The target is bacteriohemerythrin: MFVWKDEFELGIDKIDNEHRKLFEIANKGYELLKNEFYVDKYDKIMDIIVELKEYAEFHFSEEEDYLASIGYKKLFTHKLEHDSFIKKVESFNIKEIDYDQDKYIQEMLDFVVTWIKEHILEKDREYID

The starting antibody Fv, with each chain numbered sequentially and marked H: or L: (target residues have no prefix), is: VH: EVQLVQSGAEVKKPGESLKISCKGSGYDFTSSFIGWVRQMPGKGLEWMGIIAPGVSSTRYSPSFQGQVTISADKSITTAYLQWSSLKASDTAMYYCARGLLLGAYAYWGQGTLVTVSS VL: DIVMTQTPLSSPVTLGQPASISCRSSQSLLNRYGKTRLSWLQQRPGQPPRLLIYDVSNRASGVPDRFSGSGAGTDFTLKISRVEAEDVGVYYCMQSIRGRATFGGGTKVEIK

Structure prediction before any mutation:
């Protein structure tokens, strides 16, 4: 479960709001994982992963356009970080895990939240001076 | 079932403001994107922009950047298209649409006809 | 912006005969997930647009199998194998990569 903190704010409302949404989507995943009443919860988790992928593409495109508009010198490297995340998310394969799927999903969501948090604090902060 | 219901036709004069609406139902309003599309009389479709409801993140076509405001109110599952000062050239049909994905607009509102004339 | 060019502008057809509509993009429509984001829309007279085909060749729900999409690179085609009276209208291709969209100019299909 992730809680938004002031240290994640970059001061660019559009970007900050999109970052909040990414964490909100991840939190939906954690909430579904804890719910024992849903017979189809893994299908619902897969829908959340699709939502995450689509929102990440929207956000990364927006952020990259912003960086281009300000002439950010490390734009190419920043795009590679985004592509690396996309490749990792594409590698998630819940259906082929024959053991504790809940633990796999937990680790997957933890990866996503950690990656986004560290990317904001270590990479995105570089472009706001 | 997924539905997008738009506000009714508008007749306006140049210089007036206008806010038209698109109410979504039958789905989680904050988990998808709403696009706005203009169709001038006898012409084709023009993409105006997109909003991610809930966080009000928007992206505009270059032709419409600074000309309109796209917004949403998630508490009533409604997206908006707004002009601060209408021109006669804003006379058109305006559609809202929801995609299956970021694009692929599978669900369309019925359209809002806006007529701007002296 | 990505320019989408449709041909022909008008396609008068005899009932029961095929129709073919071409769309070209000014650049690749491949997104970072490896999907080609090309859609086809139908607009019947007096109606909102309706999605027919997405991701080049996937029929949307409720779309008859006489509609098919194909293409690669920057060249795409919508085919109607046997035109019926209800197929009259204007057809648009649409790209939707990077959270943006651009429409082709439209192709009017009508019965002659």
């Amino acid at each position: 479960m992730f809680v938004w903190k002031d240290e994640f704010e970059l001061g660019i409302d559009k970007i900050d709001n999109e970052h909040r949404k990414l964490f909100e989507i991840a939190n939906k995943g954690y909430e579904l994982l804890k719910n024992e009443f849903y017979v189809d919860k893994y299908d619902k988790i897969m829908d959340i992963i699709v939502e995450l992928k689509e929102y990440a593409e929207f956000h990364f495109s927006e952020e990259e356009d912003y960086l281009a508009s300000i002439g950010y010198k490390k734009l190419f490297t920043h795009k590679l970080e985004h592509d690396s995340f996309i490749k990792k998310v594409e590698s998630f394969n819940i259906k082929e895990i024959d053991y504790d799927q809940d633990k796999y999903i937990q680790e997957m969501l933890d990866f996503v939240v950690t990656w986004i948090k560290e990317h904001i604090l270590e990479k995105d902060r570089e472009y706001i001076d | 079932e997924v539905q997008l219901v738009q506000s009714g036709a508008e007749v306006k004069k140049p210089g007036e403001s206008l806010k038209i609406s698109c109410k979504g139902s039958g789905y989680d309003f904050t988990s998808s994107f709403i696009g706005w599309v203009r169709q001038m009389p006898g012409k084709g479709l023009e993409w105006m922009g997109i909003i991610a409801p809930g966080v009000s993140s928007t992206r505009y076509s270059p032709s419409f950047q600074g000309q309109v405001t796209i917004s949403a109110d998630k508490s009533i599952t409604t997206a908006y298209l707004q002009w601060s000062s209408l021109k006669a050239s804003d006379t058109a049909m305006y559609y809202c649409a929801r995609g299956l994905l970021l694009g692929a607009y599978a669900y369309w509102g019925q359209g809002t006809l806006v007529t701007v004339s002296s | 912006d990505i320019v989408m060019t449709q041909t022909p502008l008008s396609s008068p057809v005899t009932l029961g005969q095929p129709a073919s509509i071409s769309c070209r993009s000014s650049q690749s429509l491949l997104n970072r997930y490896g999907k080609t984001r090309l859609s086809w829309l139908q607009q019947r007279p007096g109606q909102p647009p309706r999605l027919l085909i997405y991701d080049v060749s996937n029929r949307a729900s409720g779309v008859p199998d006489r509609f098919s999409g194909s293409g690669a690179g920057t060249d795409f085609t919508l085919k109607i194998s046997r035109v019926e009276a209800e197929d009259v209208g204007v057809y648009y291709c649409m790209q939707s990569i990077r959270g943006r969209a651009t429409f082709g100019g439209g192709t009017k299909v009508e019965i002659k």

All structures and binding effects here are predictions from modelled interfaces, not measurements.

In the starting design, H:S57 hydrogen-bonds to E18 and touches F58, H:L101 rests on E54, and H:G54 and L:K35 have no steady partner. Would you expect H:G54->S, H:S57->T, H:L101->F and L:K35->D together to help this binder engage the target?

Prediction: No, they should hinder engagement, so the starting design remains the current lead. H:S54 reaches K21, H:T57 adds contacts with K14 and E62, and H:F101 lies against V50 and E54. L:D35 pairs with K53 but sits near the acidic E57 and E90. With four changes at once, none can be singled out as the cause.

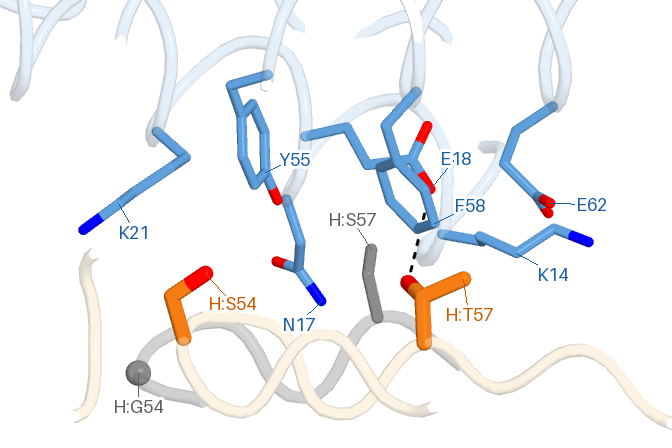
H:S57->T and H:G54->S near K14, E18, K21 and F58, with old side chains gray, new ones orange and target residues blue. Dashes in these pictures mark polar contacts in a single prediction; the text goes by what most predictions agree on, which may be fewer bonds.

Again H:L101 rests on E54, which also bonds to the backbone of H:L102, while H:G54 and H:A104 make no steady contact. Is a mutant with H:G54->S, H:L101->F, H:L102->T and H:A104->I expected to keep, gain or lose binding?

Prediction: Likely to gain binding, and all four changes carry forward. H:S54 hydrogen-bonds to Y55, and the H:F101 ring now lies across E57, F58 and S61. H:T102 holds E54 through both backbone and side chain, while H:I104 stays clear of the target. A closer fit to this helix probably helps, though the credit is shared.

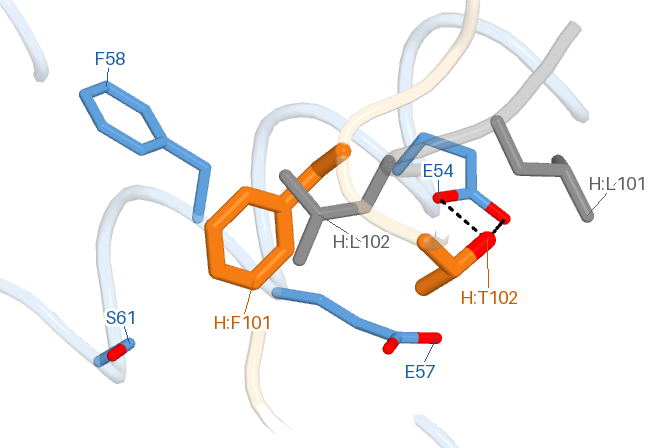
H:L101->F and H:L102->T beside E54, E57, F58 and S61.

In the current lead, H:F33 touches Y55 and F58, H:S54 bonds to Y55, H:S57 meets F58 and E62, and H:F101 covers E57, F58 and S61. Should a mutant with H:F33->V, H:S54->I, H:S57->K and H:F101->Y bind less or more avidly?

Prediction: Far less avidly, and it is dropped. No reliable pose emerges, so new contacts cannot be read. Altering four residues around the aromatic Y55 and F58 may disturb too much of one patch.

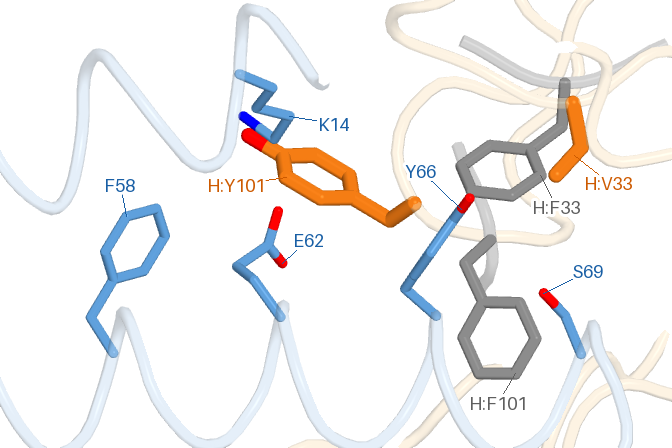
H:F101->Y and H:F33->V, drawn with F58, E62 and Y66.

Any binding penalty from H:F101->L alone, which removes the ring lying on E57, F58 and S61?

Prediction: Yes, a large penalty, so phenylalanine stays. Leucine touches only E54. H:F33 also loses Y55, and H:T102 loses its backbone bond to E54. Both side chains are hydrophobic, so the broad, flat shape of the ring seems to matter, perhaps by seating its neighbours too.

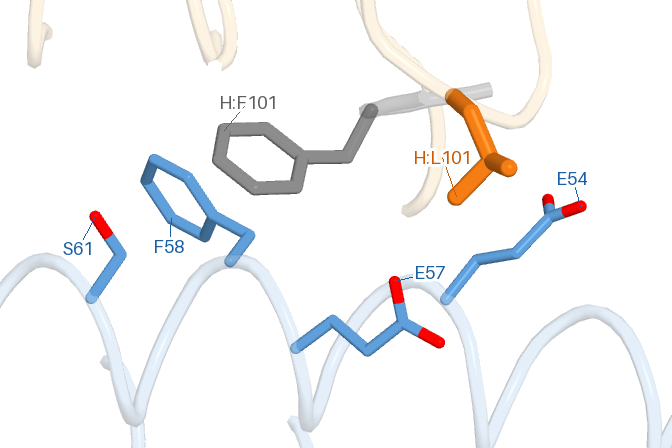
H:F101->L among E54, E57, F58 and S61.

H:T30 hydrogen-bonds to K21, H:S57 touches F58 and bonds to E62, and H:F101 spans E57, F58 and S61. Which bin suits H:T30->S, H:S57->A and H:F101->L together: stronger binder, weaker binder, or no change?

Prediction: Weaker binder, and the current lead stands. H:S30 keeps the K21 bond, H:A57 keeps F58 but has no hydroxyl for E62, and H:L101 makes no steady contact. Losing the ring is the likely cost, given its effect alone. New hydrogen bonds from H:Y105 to D47 may soften the loss.

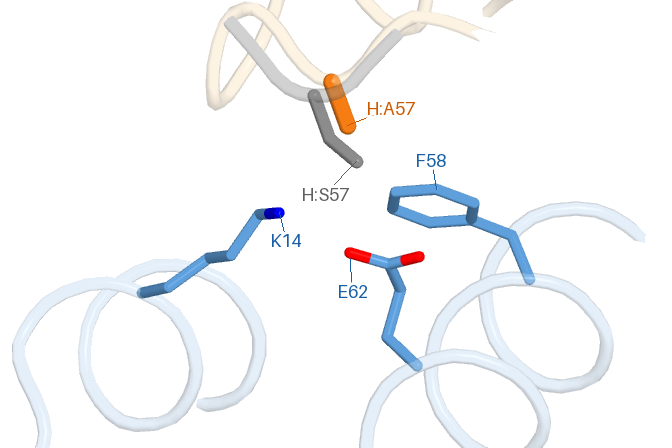
H:S57->A beside K14, F58 and E62.

On the light chain, L:Y33 lies against E57, D83 and I86. In which direction does L:Y33->L push binding?

Prediction: Downward, so tyrosine is kept. Leucine touches K53, E54, E57 and I86, but the pose shifts. Although CDR-H2 gains hydrogen bonds, H:D28 loses its salt bridge to K28 and H:T30 its bond to K21. The tyrosine may therefore help orient the whole Fv.

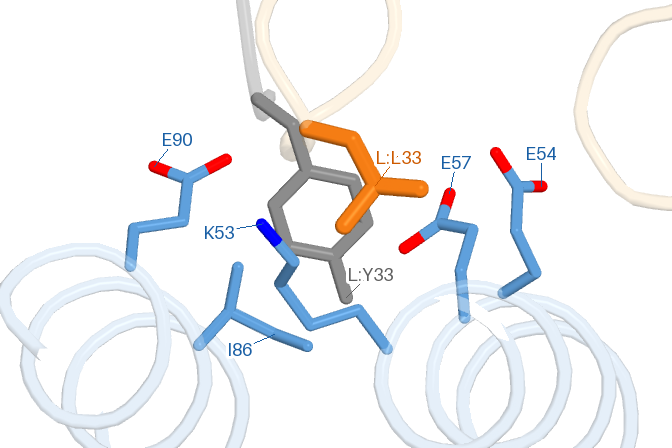
L:Y33->L with K53, E54, E57 and I86.

H:S57 contacts F58 and E62, L:N31 just grazes E57, and L:K35 forms a salt bridge with E90. Would you expect H:S57->T, L:N31->D and L:K35->D to help engagement?

Prediction: Yes, they should help, and this mutant becomes the current lead. H:T57 bonds to K14 and stays on F58, and H:F101 gains a backbone bond to E54. Both new aspartates sit near target acids, so their contacts do not explain the gain, although L:R32 is relieved of a close approach to the like-charged K79. All four changes of the first mutant are now present, which suggests that their effect depends on the surrounding sequence.

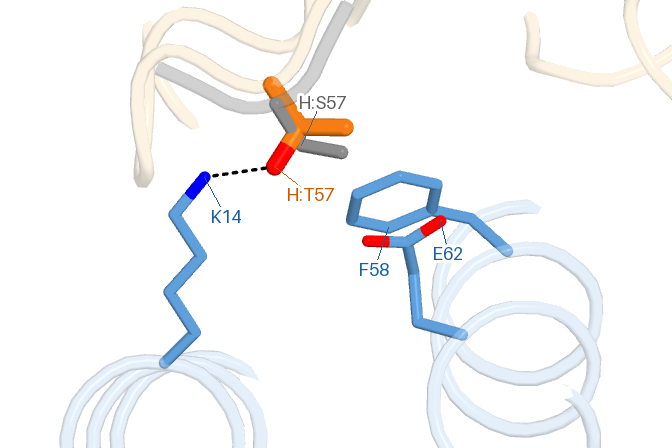
H:S57->T next to K14, F58 and E62.

H:V55 nestles against E18 and F58. Is the H:V55->D mutant expected to keep, gain or lose binding?

Prediction: Likely to lose a great deal, so valine stays. Aspartate gives up that packing and puts a negative charge beside E18, while CDR-H1 loses contacts with I25 and E51. Repulsion and the loss of nonpolar cover for F58 probably both contribute.

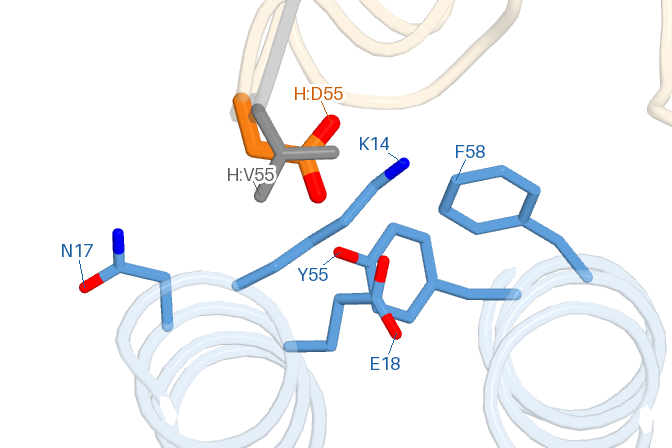
H:V55->D near N17, E18 and F58.

Three charged residues make salt bridges: H:D28 with K21 and K28, L:R32 with E64 and D83, and L:R37 with E54 and E57. Should a mutant with H:D28->W, L:R32->Y and L:R37->L bind less or more avidly than the current lead?

Prediction: Far less avidly, and it is set aside. Its placement on the target is uncertain. Removing so much charge pairing is a plausible cause, but the three effects cannot be separated here.

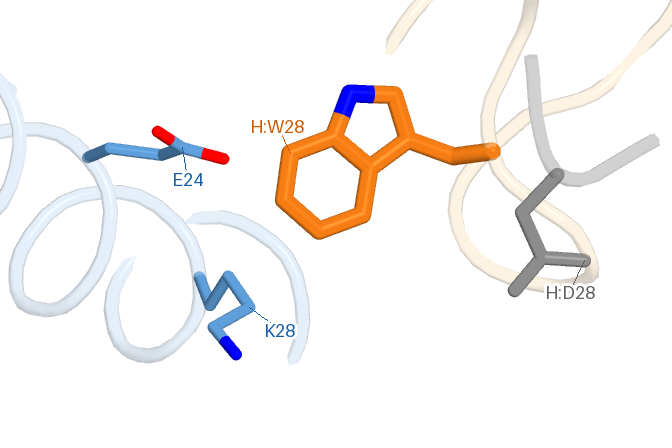
H:D28->W, drawn with E24 and K28.

H:L100 leans on E54. Any binding penalty from swapping it for its isomer, H:L100->I?

Prediction: Yes, a slight one, and leucine is retained. Isoleucine still touches E54, but H:F101 and H:T102 lose their backbone bonds to that residue. Branching closer to the backbone may nudge the loop out of position.

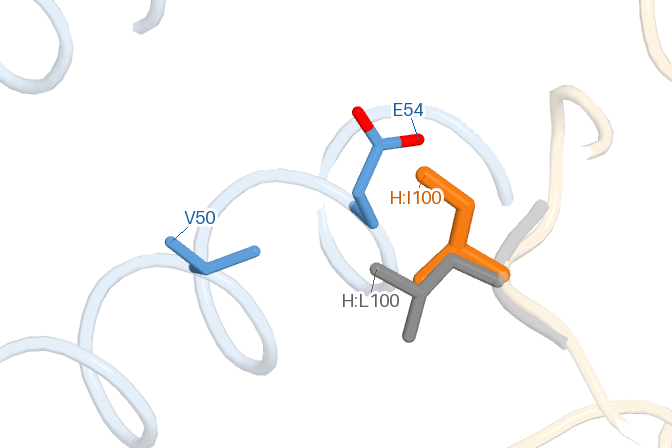
H:L100->I beside V50 and E54.

H:T102 sits against E54 and hydrogen-bonds to it through backbone and side chain. Where would you sort H:T102->L: stronger binder, weaker binder, or no change?

Prediction: Weaker binder, so threonine stays. Leucine keeps only the backbone bond. This reversal isolates one of the earlier changes, and suggests that a small hydroxyl-bearing side chain suits the E54 carboxylate better than a larger hydrocarbon does.

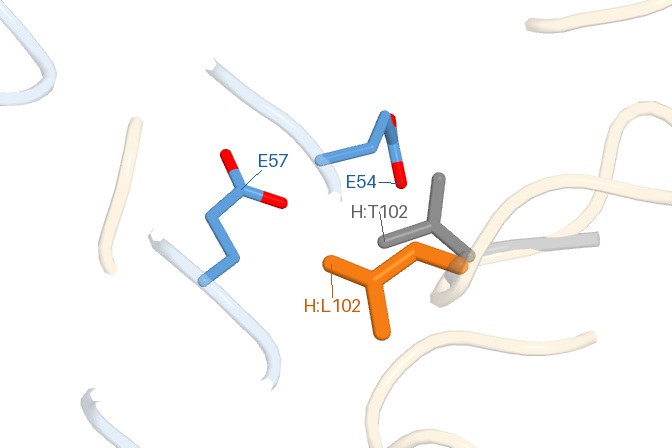
H:T102->L beside E54 and E57.

H:F101 covers E57, F58 and S61, with its backbone bonded to E54. In which direction does H:F101->R push binding?

Prediction: Steeply downward, and the change is rejected. Arginine leaves that site for D47, V50 and E51, and H:S54 loses its packing against Y55. Despite the nearby acids, a flexible positive side chain apparently cannot replace the ring's fit beside F58.

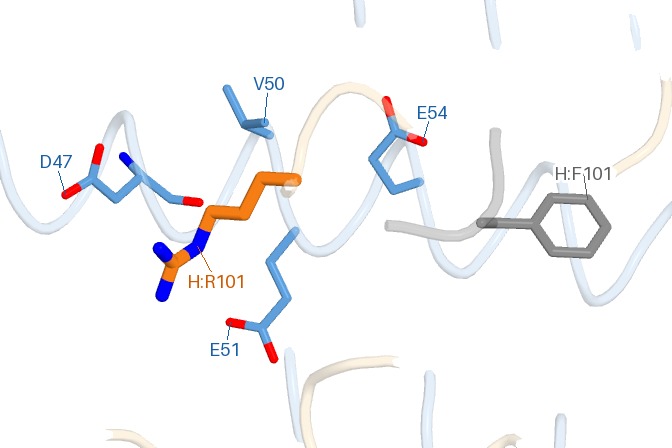
H:F101->R with D47, V50, E51 and E54.

H:D28 pairs with K21 and K28, H:S31 touches I25 and bonds to E51, and L:D35 sits near E57 and E90. Would you expect H:D28->W, H:S31->D and L:D35->N to help engagement?

Prediction: No, engagement seems about the same, so the current lead is kept. H:W28 rests on K28, H:D31 takes over the salt bridges to both lysines, and L:N35 hydrogen-bonds to E90. Moving the acid along CDR-H1 may compensate for its loss at H:28, though other gains and losses could also cancel.

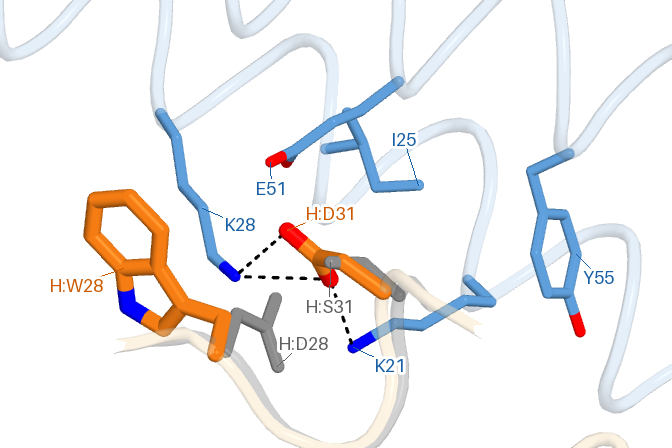
H:S31->D and H:D28->W near K21, I25, K28 and E51.

Return to H:V55, tucked against E18 and F58. Is the H:V55->H mutant expected to keep, gain or lose binding?

Prediction: Likely to lose binding heavily, so valine stays again. The pose shifts, and histidine meets N17, R20 and K21 and bonds to E24. Like aspartate, it fails to touch F58, which suggests that this site needs a compact nonpolar side chain more than extra polar contacts.

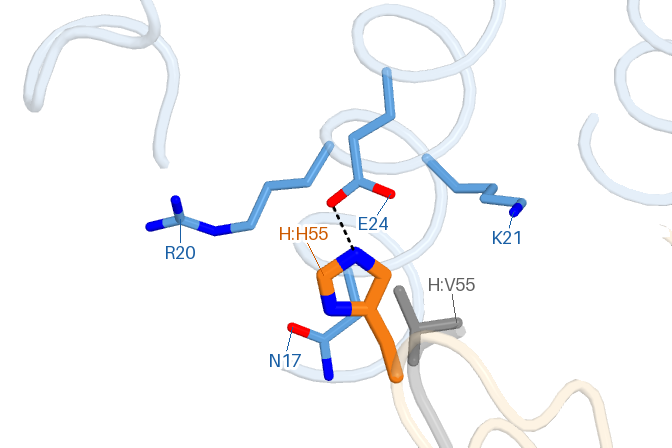
H:V55->H with N17, R20, K21 and E24.

H:F33 lies on Y55 and F58, H:T57 meets K14 and F58, and L:R32 bridges E64 and D83. Should a mutant with H:F33->V, H:T57->V and L:R32->K bind less or more avidly?

Prediction: Much less avidly, and none of the changes is kept. There is no trustworthy pose to inspect. The mutant gives up an aromatic ring, a hydroxyl and arginine's broad charged group, and any of these could matter.

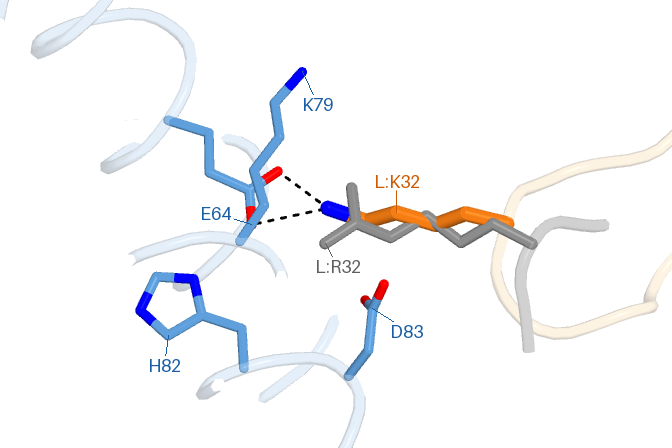
L:R32->K, drawn with E64, K79, H82 and D83.

H:T57 hydrogen-bonds to K14 and touches F58. Any binding penalty from H:T57->S?

Prediction: None; it is a slight bonus, and this mutant becomes the current lead. Serine keeps F58 and bonds to E62 instead, perhaps because its unbranched side chain turns more freely. The earlier gain that included H:S57->T therefore seems to belong to L:N31->D and L:K35->D, taken as a pair.

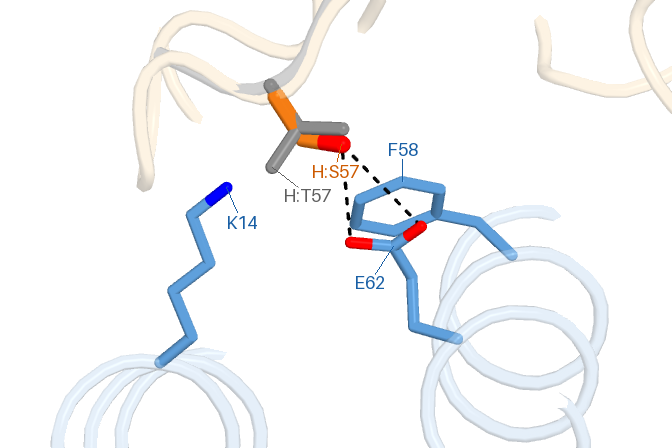
H:T57->S next to K14, F58 and E62.

H:A52 and H:S57 touch F58, H:S57 and H:R59 engage E62, H:R59 also bonds to S61, and L:R32 pairs with E64 and D83. Which bin takes H:A52->L, H:S57->R, H:R59->Y and L:R32->H together: stronger binder, weaker binder, or no change?

Prediction: A far weaker binder, which is discarded. The modelled complex is too uncertain to assign contacts. Crowding around F58 and the removal of two salt-bridging arginines are both possible reasons.

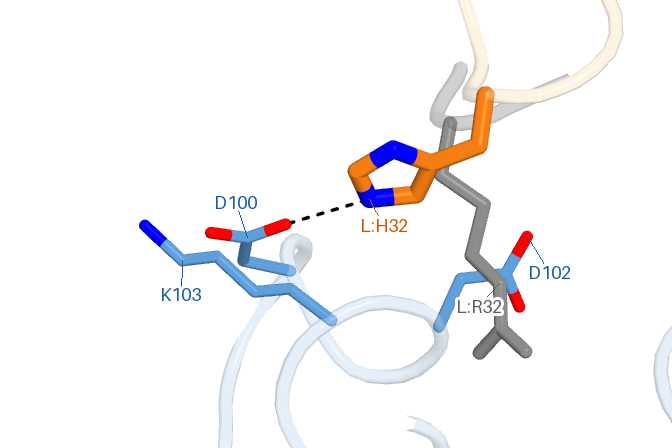
L:R32->H, drawn with the target's D100, D102 and K103.

H:S54 bonds to Y55, L:Y33 touches E57, D83 and I86, L:D35 lies near E57 and E90, and L:R37 pairs with E57. In which direction do H:S54->L, L:Y33->R, L:D35->K and L:R37->Y push binding?

Prediction: Downward, and the current lead holds. L:R33 forms salt bridges with E57 and D83, L:K35 pairs with E90, and L:Y37 hydrogen-bonds to E57. However, H:L54 trades Y55 for K21, H:V55 loses N17 and E18, and H:R98 loses its salt bridge to E51. The new charge pairs may not make up for a poorer heavy-chain fit.

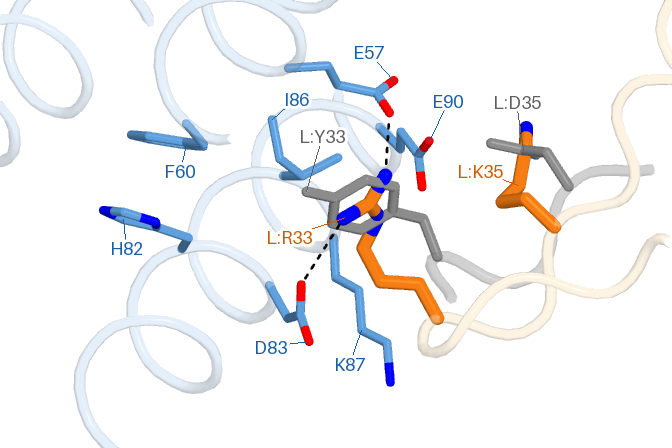
L:Y33->R and L:D35->K near E57, D83, I86 and E90.

H:S31 meets I25 and E51, H:A52 touches F58, and H:F101 covers E57, F58 and S61. Would you expect H:S31->F, H:A52->L and H:F101->I to help engagement?

Prediction: No, they should hinder it severely, and they are dropped. No dependable pose is found. Losing the H:F101 ring is a likely contributor, given the single changes there, and enlarging two small contact residues may add crowding.

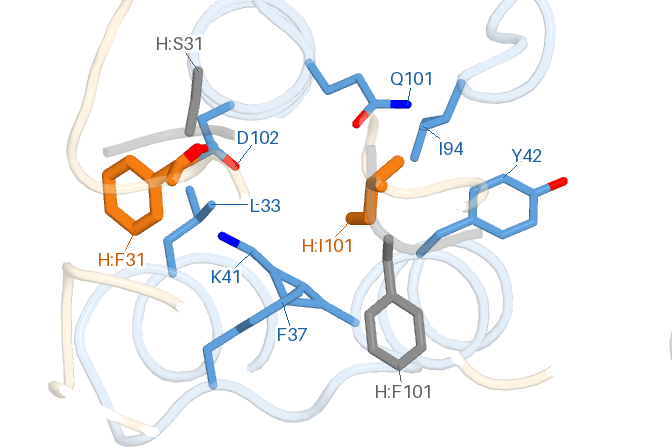
H:F101->I and H:S31->F, drawn with the target's L33, F37, K41 and Y42.

The best design overall is the mutant that restores H:S57. It differs from the start by H:G54->S, H:L101->F, H:L102->T, H:A104->I, L:N31->D and L:K35->D, and is predicted to bind far better, with a confidently modelled interface.

Its sequence is: VH: EVQLVQSGAEVKKPGESLKISCKGSGYDFTSSFIGWVRQMPGKGLEWMGIIAPSVSSTRYSPSFQGQVTISADKSITTAYLQWSSLKASDTAMYYCARGLFTGIYAYWGQGTLVTVSS VL: DIVMTQTPLSSPVTLGQPASISCRSSQSLLDRYGDTRLSWLQQRPGQPPRLLIYDVSNRASGVPDRFSGSGAGTDFTLKISRVEAEDVGVYYCMQSIRGRATFGGGTKVEIK

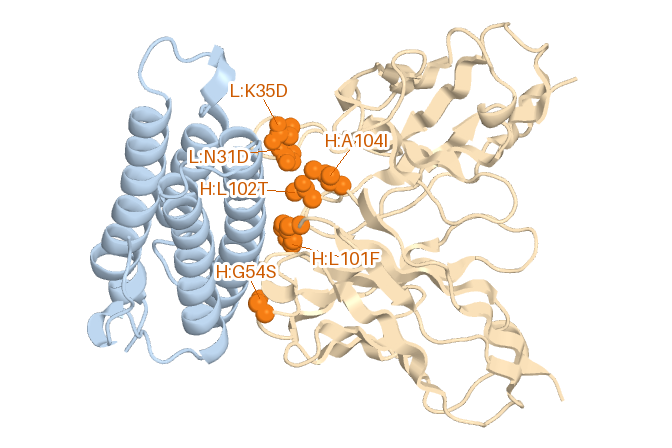
The whole final complex, with the target pale blue, the binder pale orange and side chains that differ from the start as orange spheres.

What, then, does this target want from a binder? The predictions favor a close fit to the helix carrying E54, Y55, E57 and F58. Single changes support phenylalanine at H:101, a compact nonpolar valine at H:55, a hydrogen-bonding threonine at H:102, and tyrosine at L:33, which reaches from E57 to D83 and I86. Leucine at H:100 and serine at H:57 are milder preferences.

H:F33, H:A52 and H:S54 complete the cover of Y55 and F58. Around them, H:R59, H:R98, L:R32, L:R37 and L:R98 meet target acids, and an acid in CDR-H1 meets K21 and K28. These roles rest on modelled contacts and, at most, grouped changes, so they are less certain. L:D31 and L:D35 are favored together for reasons their contacts do not reveal.

The predictions argue against replacing the H:101 ring, putting a charged or larger polar residue at H:55, and making combined changes that crowd F58 or strip several salt bridges. They favor preserving the central fit over adding charge pairs at its edge.